# Editing a minibinder against Fe2+ transport system protein A

The target is Fe2+ transport system protein A from Bacteroidota.

Target sequence: MAPVYDTLDNLQFGETAVIESVGNDDMSLRLLDMGCVPGEAVILEKIAPLGDPIAIQVSGSLLSMRLAEASTVRIRRTLN

Starting binder: MSKKERIAELIYEYIDFIGGEELKEEFKKVGEPTIENFRAYLEKVQKEGIHKFYFTGDAVDAIIESLKKIENQ

Co-folded model of the target and the binder:
Amino acid sequence: MAPVYDTLDNLQFGETAVIESVGNDDMSLRLLDMGCVPGEAVILEKIAPLGDPIAIQVSGSLLSMRLAEASTVRIRRTLN
Amino acid sequence: MSKKERIAELIYEYIDFIGGEELKEEFKKVGEPTIENFRAYLEKVQKEGIHKFYFTGDAVDAIIESLKKIENQ
Repeated sequence: MAPVYDTLDNLQFGETAVIESVGNDDMSLRLLDMGCVPGEAVILEKIAPLGDPIAIQVSGSLLSMRLAEASTVRIRRTLN
Repeated sequence: MSKKERIAELIYEYIDFIGGEELKEEFKKVGEPTIENFRAYLEKVQKEGIHKFYFTGDAVDAIIESLKKIENQ
């Protein structure tokens, strides 16, 4: 049994992934309202000059979030 | 490079992160690239929504905190 998962803050520039789950706290609920919902495809589009925040493309929009927020979002990379 | 010049350079890099050339021209109308002017601009962008680019409130705070850390070094 190997409980390996990735989180959104580990996505590499230009990589695409699918959101697996988001947490339950107020921060995670704001992410859900902004389009970070399970099943959505995401792309890491940009990283800020000092490394935080990041910008992802999701649901047709760019969303900037802190790395701490991104770490609460589980993803599955889309290989190929 | 002075702290003022470094902060100005970073502000323009953050603008490029947000949306690039169109936003750069809009920000220039606000005034000089100071932290105070940039915070006001980011709050405007967040409230009004520009180029389908959205910020969490924590993301704006992260940007301003980083710039203030540089200023205080």

All structures and binding outcomes here are computer predictions, not measurements.

## 1. Tyr14 to Leu, Phe55 to Leu

Changing binder Tyr14 and Phe55 to Leu lowers computed binding. Tyr14, in the first helix, rests against target Ala48 and Pro49, while Phe55, on the binder's strand, grazes target Met34 and Ser64. The variant cannot be placed reliably, and neither edit can be blamed alone.

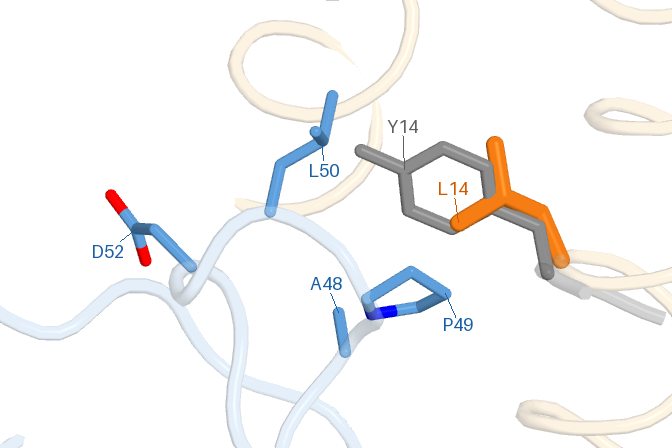
Tyr14 to Leu near target Ala48 and Pro49, with the old side chain gray, the new one orange and target residues blue. In every panel, a dashed line is a polar contact in that particular model; the text follows the consensus of the predictions, so the two can differ.

## 2. Lys52 to Gly

Editing binder Lys52 to Gly leaves computed binding about level. This loop residue trades a backbone hydrogen bond with target Leu62 for a faint contact, at no evident cost. The starting sequence remains the working design.

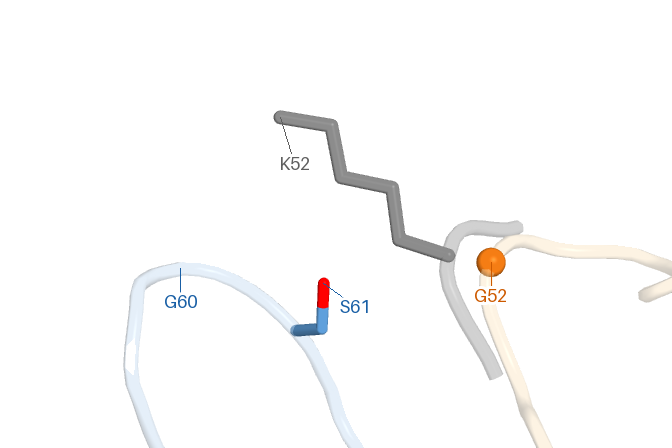
Lys52 to Gly beside target Gly60 and Ser61.

## 3. Phe55 to Met

Binder Phe55 to Met brings a large predicted gain and enters the working design. Where the ring only brushes target Met34 and Ser64, methionine settles against Ser64. Its flexible, unbranched chain probably fits better beside the target's strand.

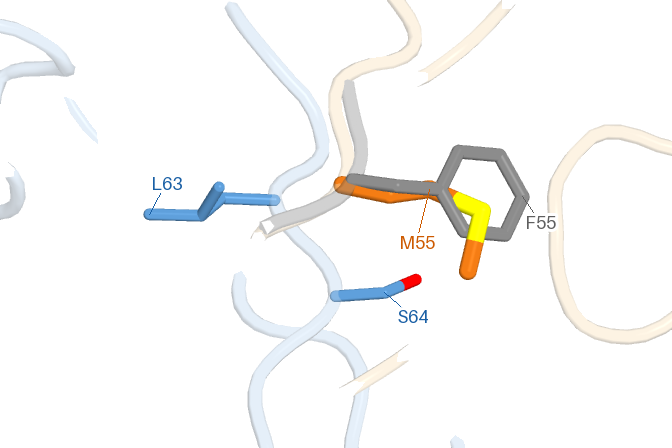
Phe55 to Met with target Leu63 and Ser64.

## 4. Ser66 to Glu

With binder Ser66 changed to Glu, computed binding goes down, and the edit is dropped. The longer side chain, in the fourth helix, makes fuller contact with target Leu50. However, binder Glu13 and Ala62 lose touch with target Pro49 and Asp52, respectively, and binder Phe17 loses its backbone hydrogen bond to target Lys46. These losses may outweigh the local packing.

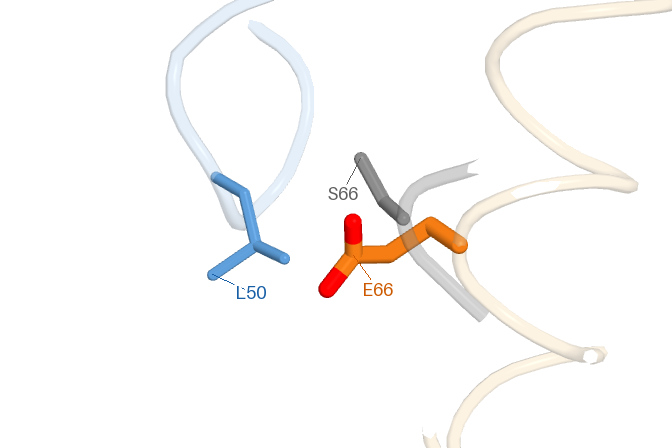
Ser66 to Glu next to target Leu50.

## 5. Glu13 to Gln, Lys52 to Gly

Together, binder Glu13 to Gln and Lys52 to Gly raise computed binding, and both are kept. Position 13 sheds its charge and still meets target Pro49. Position 52 gives up packing against target Ser61 but retains its backbone hydrogen bond with target Leu62. Binder Leu10 now reaches target Leu50, and binder Phe53 reaches target Ser64. Gly52 alone makes little difference in variant 2, but that background lacks Met55, so the credit stays with the pair.

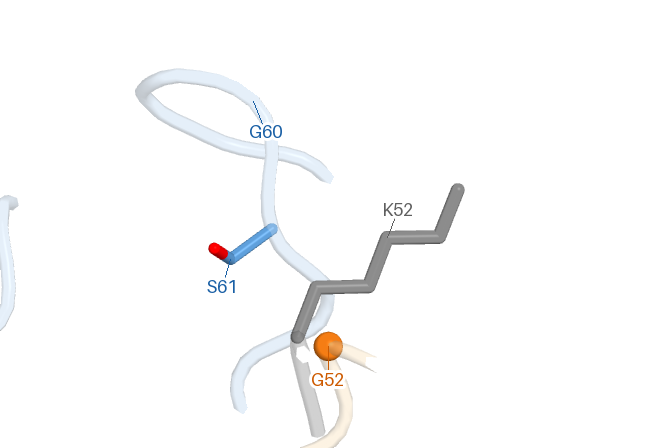
Lys52 to Gly alongside target Gly60 and Ser61.

## 6. Phe17 to Tyr

Binder Phe17 to Tyr yields a predicted gain and is carried forward. Either ring extends from the first helix to target Lys46, Ile47, Ala48, Pro53 and Ala55. Tyrosine adds hydrogen bonds to target Ser64 and the backbone of target Ile54 and Ala55, suggesting that its hydroxyl satisfies polar groups that phenylalanine can only cover. It also touches target Pro49, while binder Ile18 gains a backbone hydrogen bond to target Lys46.

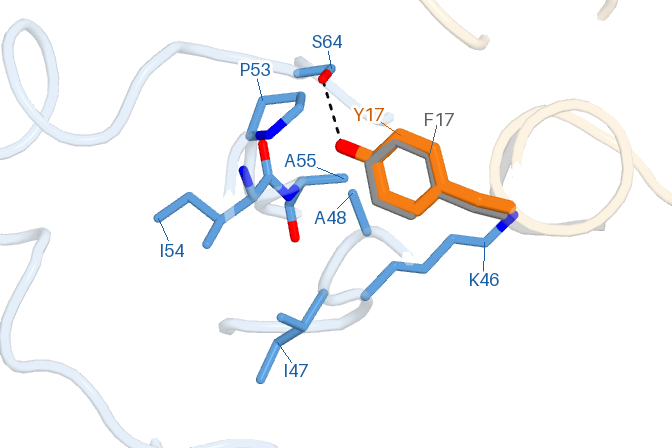
Phe17 to Tyr among target Lys46, Pro53, Ile54, Ala55 and Ser64.

## 7. Ala62 to Asp

Computed binding falls sharply when binder Ala62 becomes Asp, so alanine stays. Both residues touch target Arg66 from the fourth helix, but aspartate brings a negative charge close to target Asp52. The salt bridge between binder Glu65 and target Arg66 also disappears. Repulsion and this lost pairing plausibly explain the drop.

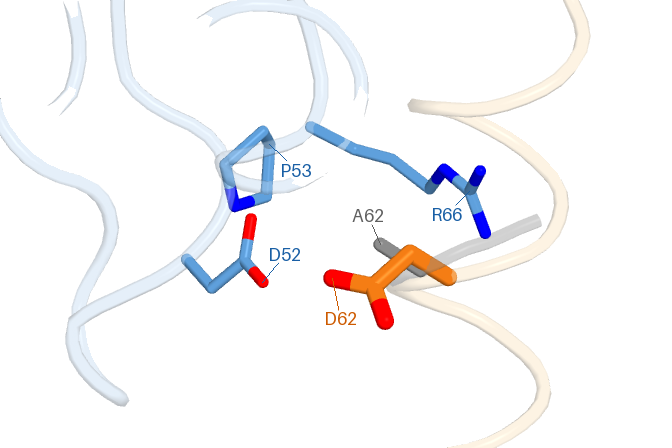
Ala62 to Asp with target Asp52, Pro53 and Arg66.

## 8. Asp58 to Tyr, Ala59 to Trp

Binder Asp58 to Tyr with Ala59 to Trp produces a large predicted loss. In the working design's fourth helix, Asp58 meets target Arg66 and Glu69, and Ala59 nestles against target Pro53, Ser64 and Met65. Neither replacement holds a consistent contact. The rings may be too bulky for this close approach, even though the variant removes a like charge near target Glu69.

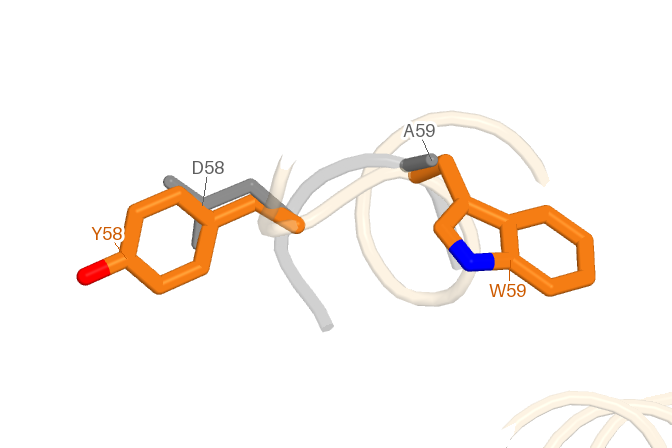
Asp58 to Tyr and Ala59 to Trp, with the old binder overlaid on the new pose and no target residue near enough to draw.

## 9. Ala59 to Ile, Ala62 to Glu

Pairing binder Ala59 to Ile with Ala62 to Glu sends computed binding far down. Ile59 keeps alanine's partners, and Glu62 even forms a salt bridge with target Arg66. Yet binder Tyr17, Ile18 and Asp58 lose their respective contacts with target Pro49, Lys46 and Arg66. Larger side chains may shift the whole binder, a cost that a new salt bridge need not repay.

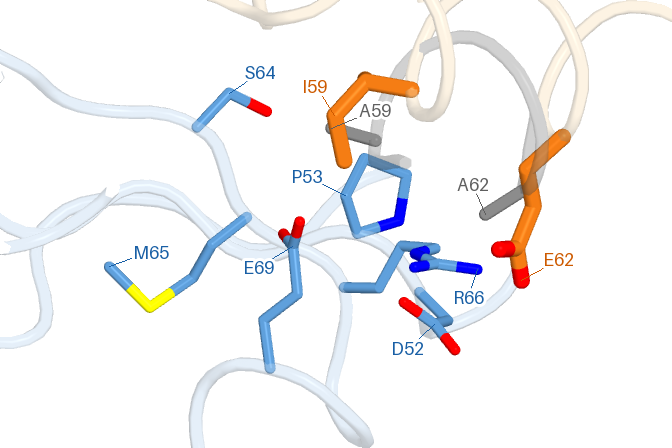
Ala59 to Ile and Ala62 to Glu facing target Asp52, Pro53, Met65 and Arg66.

## 10. Ser66 to Glu

On the current working design, binder Ser66 to Glu leaves predicted binding essentially unchanged and is not adopted. Glutamate again lies against target Leu50, which serine only skims, but the other losses of variant 4 do not recur. The same edit can fare differently as its surroundings change.

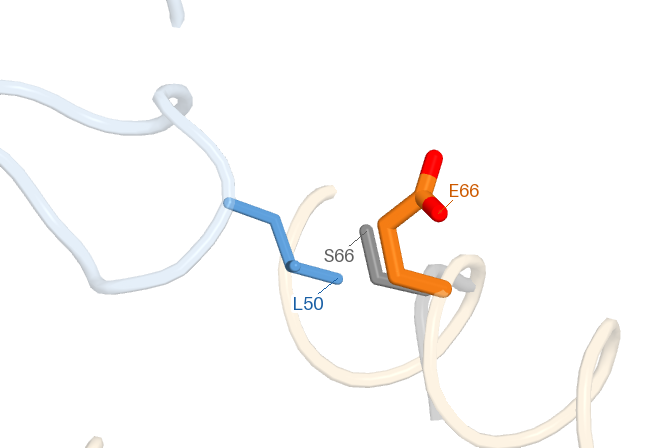
Ser66 to Glu beside target Leu50.

## 11. Met55 to Leu

Changing binder Met55 to Leu gives a predicted loss. Both touch target Ser64, but with leucine, binder Ala59 loses that partner and binder Ile18 loses its backbone hydrogen bond to target Lys46. The two side chains are similarly hydrophobic, so leucine's branched shape is the likelier problem.

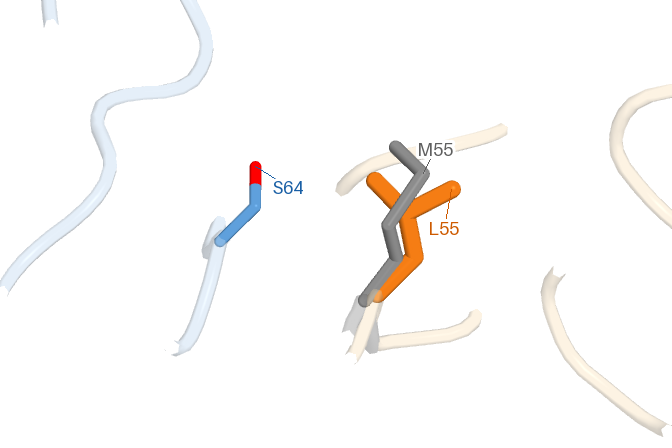
Met55 to Leu against target Ser64.

## 12. Glu48 to Asn

Computed binding holds steady with binder Glu48 to Asn. Neither residue makes a lasting target contact from this spot in the third helix, and the working design keeps Glu48.

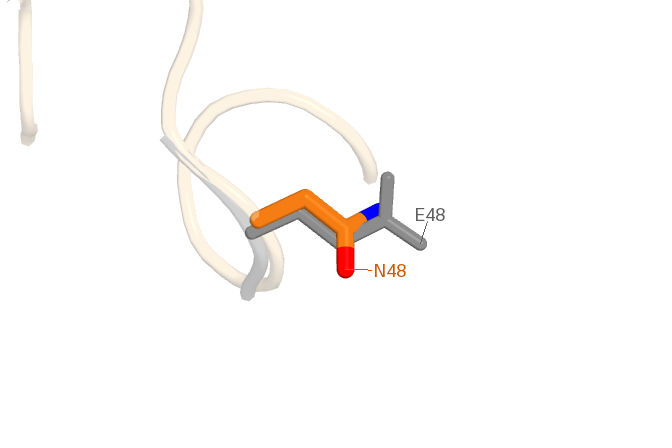
Glu48 to Asn, with no target residue close enough to show.

## 13. Thr56 to Pro, Ala62 to Pro

Binder Thr56 to Pro and Ala62 to Pro together cut computed binding steeply. Thr56, in the loop after the strand, hydrogen-bonds to target Glu69 and pairs backbone to backbone with target Ser64. Pro56 loses both interactions and instead meets target Met27 and Arg30, while still touching Met34. Pro62 remains against target Arg66. Proline lacks a backbone NH, so it could disrupt both the pairing at 56 and the helix at 62.

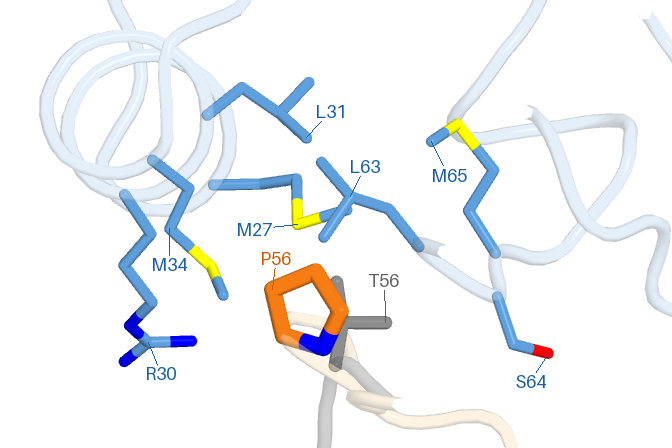
Thr56 to Pro near target Met27, Arg30, Met34 and Ser64.

## 14. Val45 to Ile

Binder Val45 to Ile makes no appreciable difference to predicted binding and is left out. This third-helix position has no stable contact with the target before or after the edit.

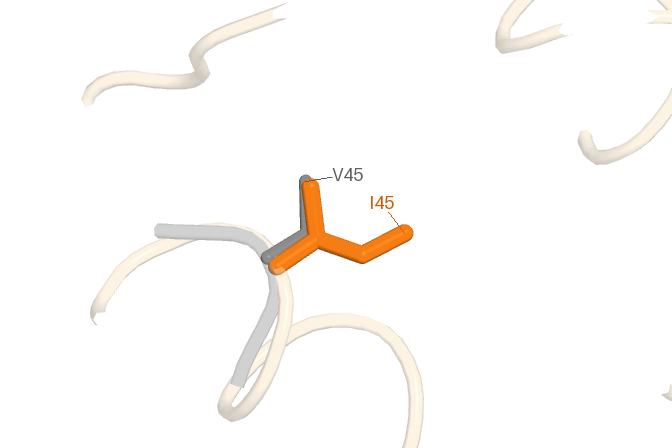
Val45 to Ile, with no target residue within drawing range.

## 15. Tyr14 to Asp, Ala62 to Val

For binder Tyr14 to Asp with Ala62 to Val, the predicted loss is large. No dependable bound arrangement emerges, so only the old contacts offer clues. Aspartate replaces the ring that covers target Ala48 and Pro49 with a short, charged group, while valine adds bulk beside target Arg66. Either could contribute.

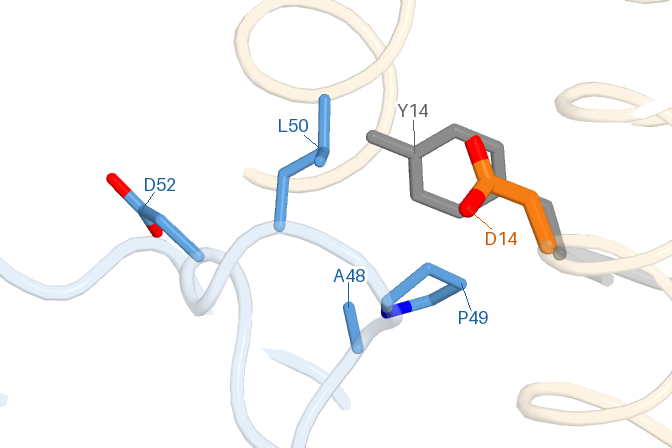
Tyr14 to Asp, with the variant overlaid on the earlier pose, near target Ala48, Pro49 and Asp52.

## 16. Lys68 to Glu

Editing binder Lys68 to Glu has a roughly neutral predicted effect, and lysine is retained. Neither side chain engages the target consistently, which probably explains why this fourth-helix site tolerates a charge reversal.

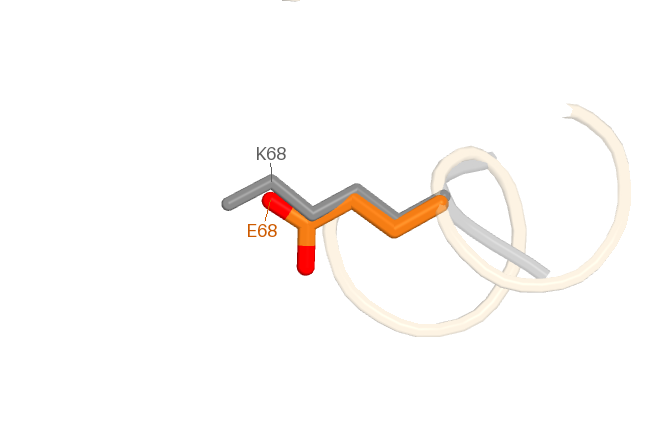
Lys68 to Glu, with no target residue near enough to appear.

## 17. Tyr17 to Arg, Ala59 to Lys

Combining binder Tyr17 to Arg with Ala59 to Lys greatly reduces computed binding. The variant's placement is uncertain. Long, positively charged chains seem poor substitutes both for the ring against target Ile47 and Ala55 and for the methyl group against target Pro53 and Met65, though their effects cannot be separated.

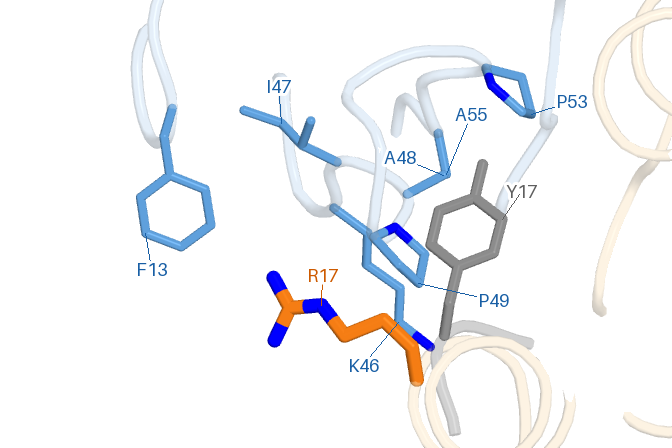
Tyr17 to Arg, with the variant superimposed on the earlier pose, among target Lys46, Ile47, Pro53 and Ala55.

## 18. Thr56 to Asp, Ile63 to Leu

Binder Thr56 to Asp plus Ile63 to Leu ends in a large predicted loss, and neither is kept. With no trustworthy pose, explanations are tentative. Aspartate would put a negative charge where threonine contacts target Met34, Met65 and the acidic Glu69. Leucine might alter the fourth helix's fit against target Pro53.

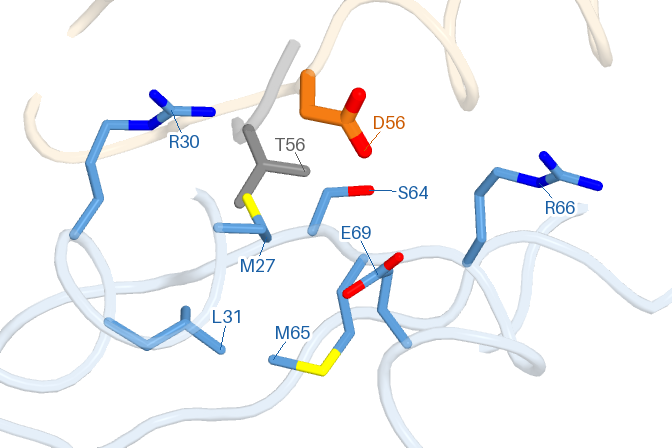
Thr56 to Asp with target Ser64, Met65, Arg66 and Glu69.

## The resulting design

Variant 6 is the best overall, carrying Glu13 to Gln, Phe17 to Tyr, Lys52 to Gly and Phe55 to Met. Its interface is confidently modelled, and its computed binding is far above that of the start.

Final binder: MSKKERIAELIYQYIDYIGGEELKEEFKKVGEPTIENFRAYLEKVQKEGIHGFYMTGDAVDAIIESLKKIENQ

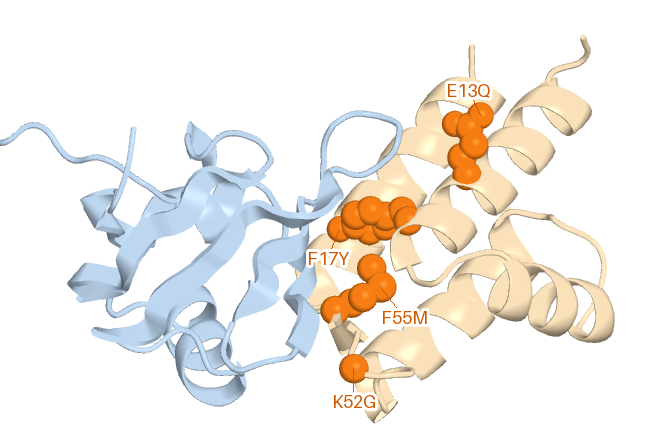
The final complex, with the target pale blue, the binder pale orange and side chains that differ from the start as orange spheres.

## What this target wants from a binder

The predictions favor a binder whose residues 52 to 56 pair along the target's strand, through backbone hydrogen bonds to target Leu62 and Ser64. Within that segment, flexible Met is preferred to Phe or Leu at 55, and Thr56 supplies a hydrogen bond to target Glu69.

On the binder's first helix, they favor Tyr17, which combines ring packing with hydrogen bonds to target Ile54, Ala55 and Ser64. Binder Leu10, Gln13 and Tyr14 cover the target loop from Ala48 to Leu50.

On the fourth helix, the favored design keeps small alanines at 59 and 62, with Ile63 against target Pro53 and Glu65 paired with target Arg66. The predictions argue directly against Asp at binder position 62, near target Asp52. Bulk at binder positions 58 and 59, Pro at 56 or 62, Asp at 56 and loss of the rings at 14 or 17 also look unfavorable, although that evidence comes only from paired edits.